# Minibinder substitutions against a YdaS family protein

The target is a YdaS family helix-turn-helix protein from Variovorax.

Target sequence: MSKPKLINPEAEVLRVRNRAVLLRVVNVLGSQAAAGAACGKTQGHFSHWLKAGMVPAEHCPALEGATRAKGQVVYCEEMRPDVPWRHVRDWPLTWCANEGTCAHA

Starting binder: SSESVLKLAEIIDKYLDEELTSEELVEALEDEGLDEYFVKKLKEAVKKNGGNKFSIAVLLPYILVQAQ

Folding the sequences together gives this model.
Amino acid sequence: MSKPKLINPEAEVLRVRNRAVLLRVVNVLGSQAAAGAACGKTQGHFSHWLKAGMVPAEHCPALEGATRAKGQVVYCEEMRPDVPWRHVRDWPLTWCANEGTCAHA
Amino acid sequence: SSESVLKLAEIIDKYLDEELTSEELVEALEDEGLDEYFVKKLKEAVKKNGGNKFSIAVLLPYILVQAQ
């Protein structure tokens, strides 16, 4: 039985706000394809995030860097205000080494 | 408050889905009581660049934050 139908106005407003922020990213970078490429992903991935109003937190730094390079920065804090970016930026790189190849010296 | 901001969010969501033109967005937001400061800014953005989506997109998050 199942999921109740629940409307949370604050969550819906945040979703739409996030969509507007992601539209700004697209306009700064020139296209959804360019935004996807900044993340190492396709236009289709970015289009999905734009429709959902949520970009994965791991891609926010790449988008921030790309928009900064264009002179119209969009910060991680704008794209994912729910993420404690101050603490994320302090995380040790050992997490990354366990999940991939970021153990370069 | 919540109901007011939700109505604005619904209008903005339609615009982001391309169901509204930039001109229709501004009219709908104005009809819902959007503050005249933002109405003026949106009208300027529509007029100046023919509804350039960048100029409008810059304003939308502020509209939602201020309308809380």

All structures and binding effects described here are computational predictions, not laboratory measurements.

## Step 1: I12M

What does I12M, in binder helix 1, do to predicted affinity?

Result: Predicted affinity decreases. Ile12 rests against the target's Val16, whereas the methionine variant cannot be placed reliably. A stiff, branched side chain may fit this spot better than a flexible one.

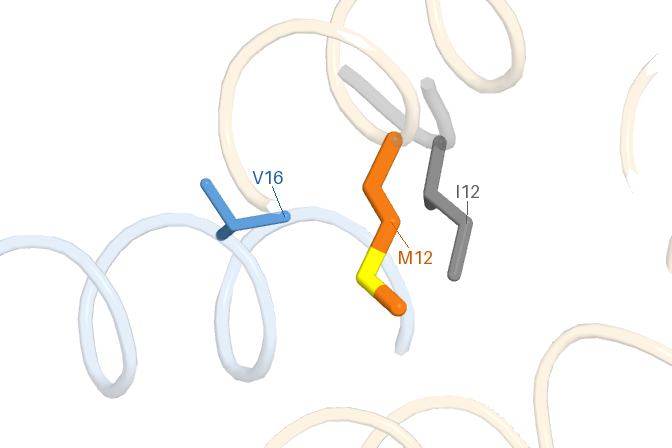
I12M beside target Val16, with the old side chain in gray, the new one in orange and the target residue in blue. Throughout, dashed lines are the polar contacts of just the one model drawn; the description keeps to bonds found in a majority of the models.

## Step 2: L60A

How does L60A, in binder helix 4, compare with the starting design?

Result: It ranks worse. Leu60 covers the target's Ala20, and with alanine the binding arrangement becomes uncertain. A lone methyl group probably cannot reach so small a partner.

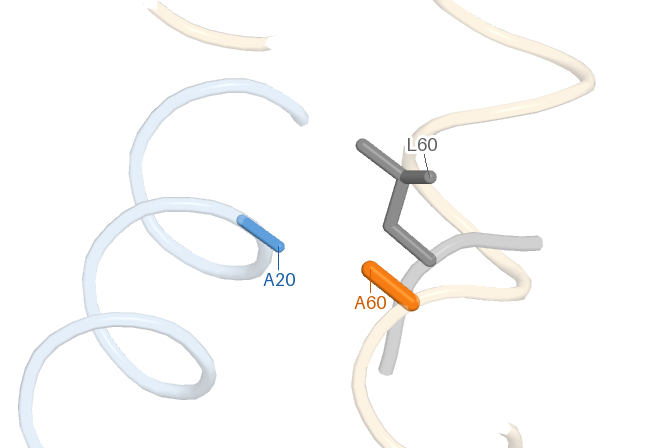
L60A beside target Ala20.

## Step 3: F54N

What happens when F54N swaps an aromatic ring for an amide in binder helix 4?

Result: Predicted affinity increases greatly, and this design becomes the running best. Phe54 lies against the target's Arg24, Asn27, Val28 and Gln72. Asn54 keeps the Asn27 contact and hydrogen-bonds to Gln72, suggesting that this largely polar patch prefers a polar partner to broad hydrophobic coverage.

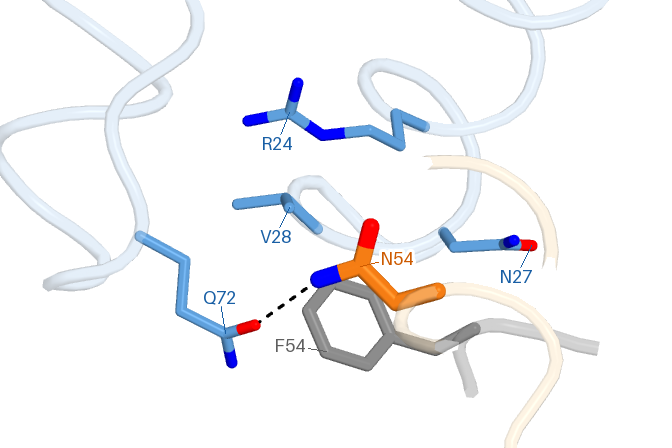
F54N with target Arg24, Asn27, Val28 and Gln72.

## Step 4: D13E

Does lengthening an acidic side chain in binder helix 1 with D13E matter?

Result: Predicted affinity is essentially unchanged, so Asp13 stays. Both acids form salt bridges with the target's Arg15 and Arg19, touch Val16 and sit near the like-charged Glu12. The flexible arginines can apparently accommodate either length.

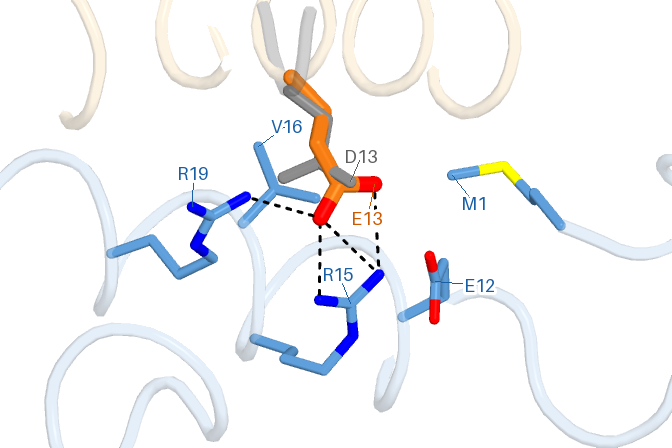
D13E with target Glu12, Arg15, Val16 and Arg19.

## Step 5: L60T

How does binder helix 4 respond to L60T?

Result: The substitution is predicted to impair binding severely. Leucine reaches the target's Ala20, but the shorter, more polar threonine yields no dependable model of the complex. Together with L60A, this points to a need for nonpolar reach.

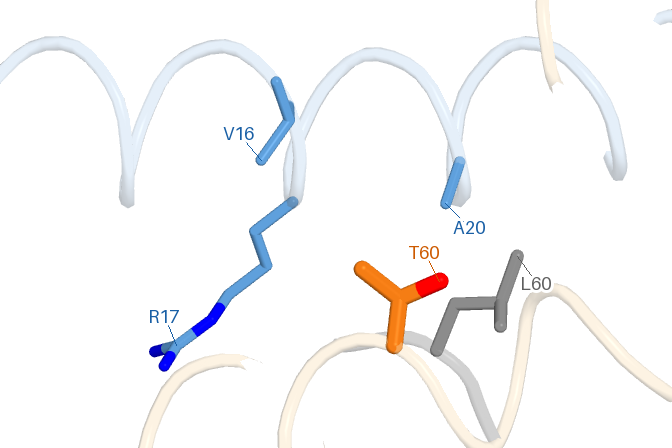
L60T near target Val16, Arg17 and Ala20.

## Step 6: L16M

What follows from L16M, an exchange of hydrophobic residues in binder helix 1?

Result: It is computed to be unfavorable. Met16 touches the same target residues as leucine: Arg19, Ala20 and Leu23. Elsewhere, binder Pro61 gains contact with target Val21, while binder Leu60 and Leu64 lose target Ala20 and Val13, respectively. The new shape may shift how helix 4 sits.

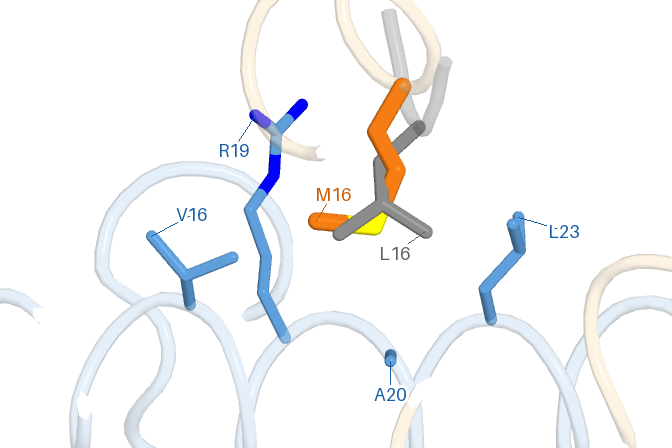
L16M with target Val16, Arg19, Ala20 and Leu23.

## Step 7: N54V

Where does N54V, in binder helix 4, rank against the running best?

Result: It ranks far worse. Asn54 contacts the target's Asn27 and hydrogen-bonds to Gln72, while the valine variant has no well-defined placement. Valine's side chain cannot form hydrogen bonds, so asparagine's advantage probably involves polarity as well as any effect of size.

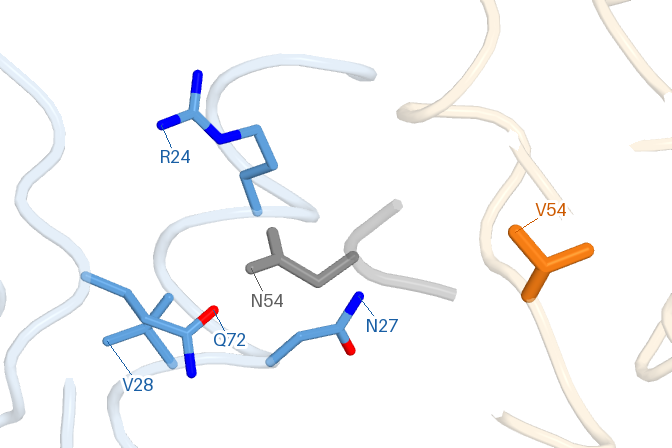
N54V, laid onto the earlier design's pose, with target Arg24, Asn27, Val28 and Gln72.

## Step 8: L64M

What is the effect of L64M, toward the end of binder helix 4?

Result: The change is predicted to diminish binding. Leu64 meets the target's Val13, Val16 and Arg17, but Met64 keeps only the valines. Binder Gln68 picks up target Val13, while binder Asp13 loses target Val16. Leucine's forked tip seems to fill this site better.

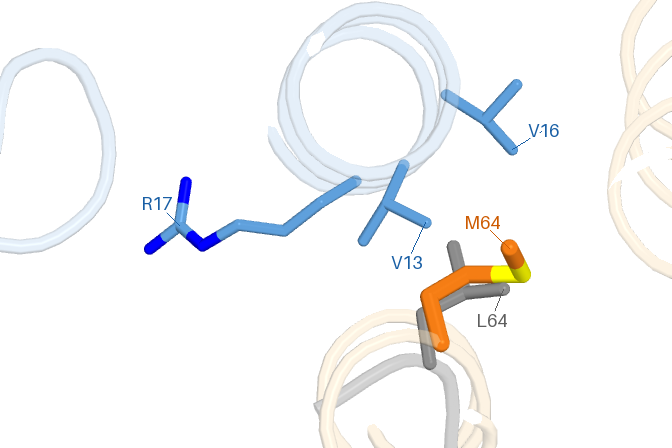
L64M with target Val13, Val16 and Arg17.

## Step 9: L64D

What if L64D puts a negative charge at the same position?

Result: Predicted affinity decreases sharply. Leucine's fit against target Val13, Val16 and Arg17 gives way to an uncertain complex. Burying a carboxylate beside the valines likely costs more than the arginine could repay.

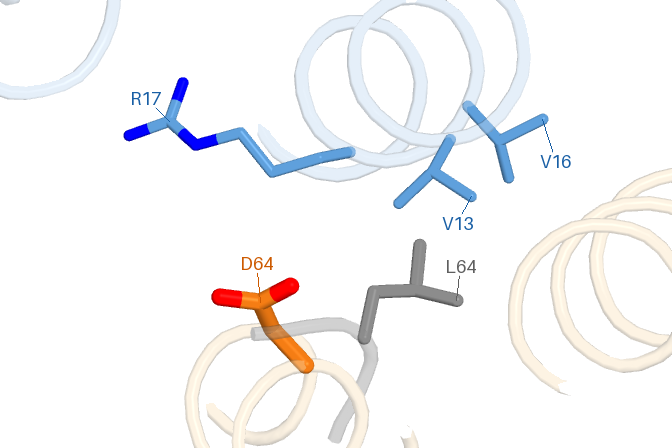
L64D, superimposed on the earlier design's pose, with target Val13, Val16 and Arg17.

## Step 10: Y62H

Does Y62H, a change of ring in binder helix 4, alter the ranking?

Result: The design ranks better, and Y62H joins F54N in the running best. Neither Tyr62 nor His62 touches the target consistently, so the contacts do not explain the gain.

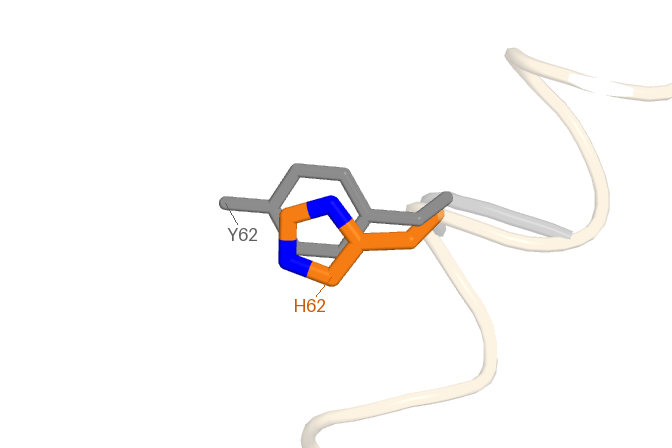
Y62H, with no target residue close enough to be drawn.

## Step 11: D13K

How does the charge reversal D13K, in binder helix 1, fare?

Result: It is computed to be strongly unfavorable. Asp13 pairs with the target's Arg15 and Arg19, and the lysine variant finds no convincing binding arrangement. Repulsion from those arginines probably outweighs any attraction to target Glu12. Since glutamate is tolerated, charge appears to matter more than length.

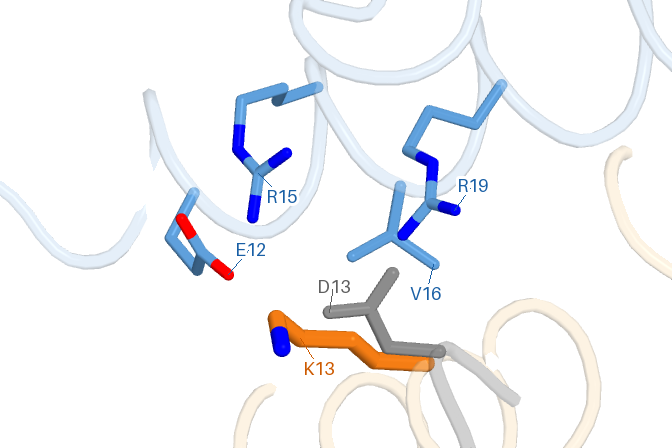
D13K with target Glu12, Arg15, Val16 and Arg19.

## Step 12: V58E

What comes of adding an acid to binder helix 4 with V58E?

Result: It ranks about the same, and Val58 stays. Valine's packing against the target's Arg24 is replaced by a salt bridge to that residue. The ion pair may only offset the lost packing and the cost of shedding water.

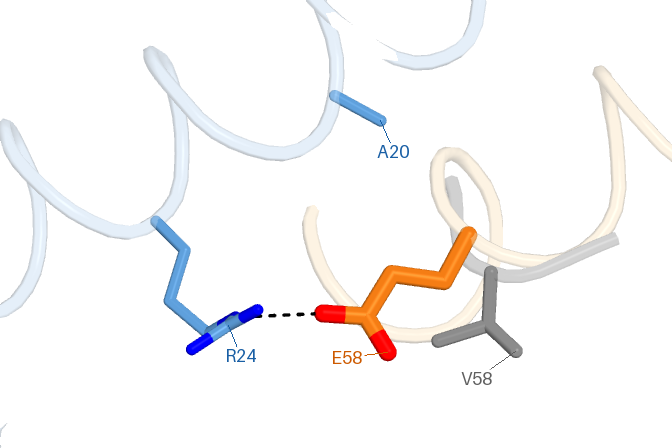
V58E with target Ala20 and Arg24, the old binder laid onto the new pose.

## Step 13: P61W

How does P61W, also in binder helix 4, affect predicted affinity?

Result: There is a large decrease in predicted affinity. Pro61 nestles against the target's Ala20, whereas the tryptophan variant cannot be positioned with confidence. The chains probably approach too closely here to admit a bulky indole.

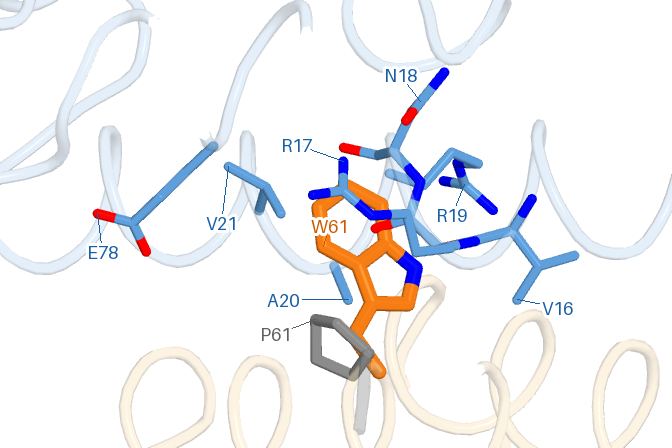
P61W, overlaid on the earlier design's pose, with target residues including Arg17, Ala20 and Val21.

## Step 14: Q68N

Does Q68N, which shortens a side chain in the binder's terminal loop, make a difference?

Result: It is predicted to impair binding. Gln68 only grazes the target's Val13, and Asn68 has no lasting target contact. Lost reach may contribute, though so faint a contact is a weak explanation.

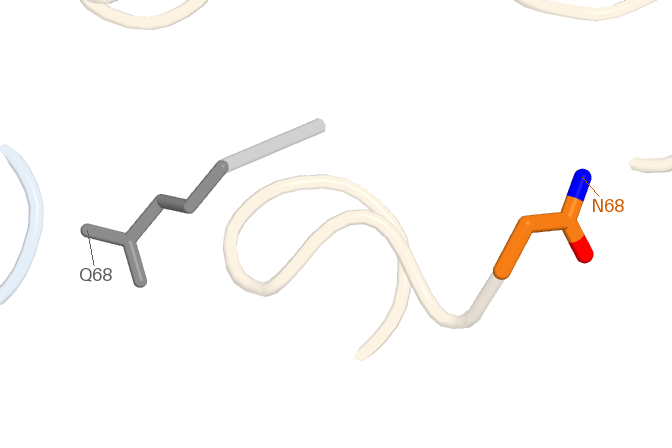
Q68N, the old binder laid onto the new pose, with no target residue near enough to be drawn.

## Step 15: A57L

What happens when A57L enlarges a nonpolar side chain in binder helix 4?

Result: It is predicted to boost binding greatly and is added to the running best. Ala57 merely brushes the target's Ala20 and Arg24, while Leu57 settles against Leu23 and Arg24, plausibly filling spare room. Binder Asn54 gains contact with target Arg24 and moves its hydrogen bond from target Gln72 to Asn27. Binder Gln68 now rests on target Val13.

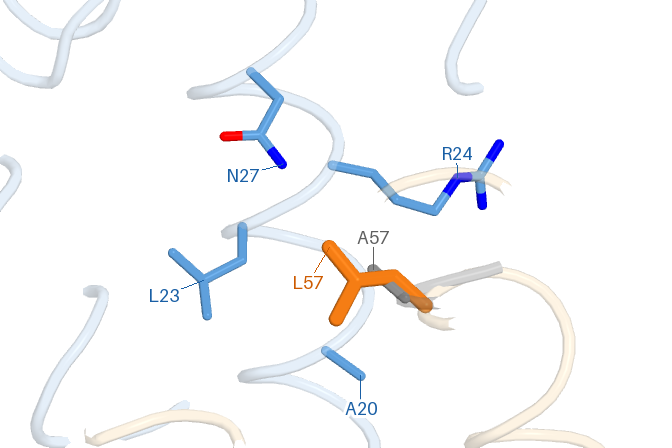
A57L with target Ala20, Leu23, Arg24 and Asn27.

## Step 16: L16Q

How does L16Q, which brings an amide into binder helix 1, compare with the running best?

Result: The variant ranks far worse. Leu16 lies across the target's Arg19, Ala20 and Leu23, but no reliable complex emerges with glutamine. Alongside L16M, this suggests that both hydrophobicity and leucine's shape matter.

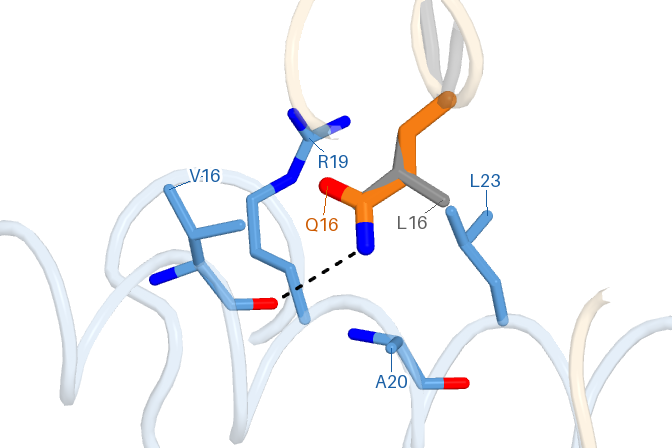
L16Q with target Val16, Arg19, Ala20 and Leu23.

## The overall best: F54N+A57L+Y62H

The design carrying F54N+A57L+Y62H ranks far better than the starting binder, and its interface is predicted with confidence.

Final binder: SSESVLKLAEIIDKYLDEELTSEELVEALEDEGLDEYFVKKLKEAVKKNGGNKNSILVLLPHILVQAQ

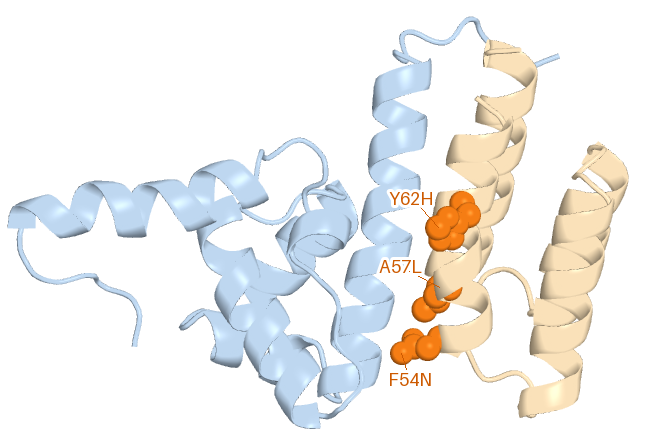
The whole final complex, with the target in pale blue, the binder in pale orange and the F54N+A57L+Y62H side chains as orange spheres.

## What this target wants from a binder

The predictions favor closely fitted nonpolar side chains along the target helix bearing Val13, Val16, Ala20 and Leu23. On the binder, that means isoleucine at 12, leucine at 16, 57, 60 and 64, and a compact residue such as proline at 61.

Around that core, they favor an acid at binder position 13, facing target Arg15 and Arg19, and a hydrogen-bonding asparagine at 54, near target Asn27. Binder position 58 accepts valine or glutamate. Histidine is preferred to tyrosine at 62 and glutamine to asparagine at 68, for less clear reasons.

The changes predicted to diminish binding, and so to avoid, are methionine at 12, 16 or 64, short or polar replacements for the core leucines, tryptophan at 61, a positive charge at 13, and phenylalanine or valine at 54.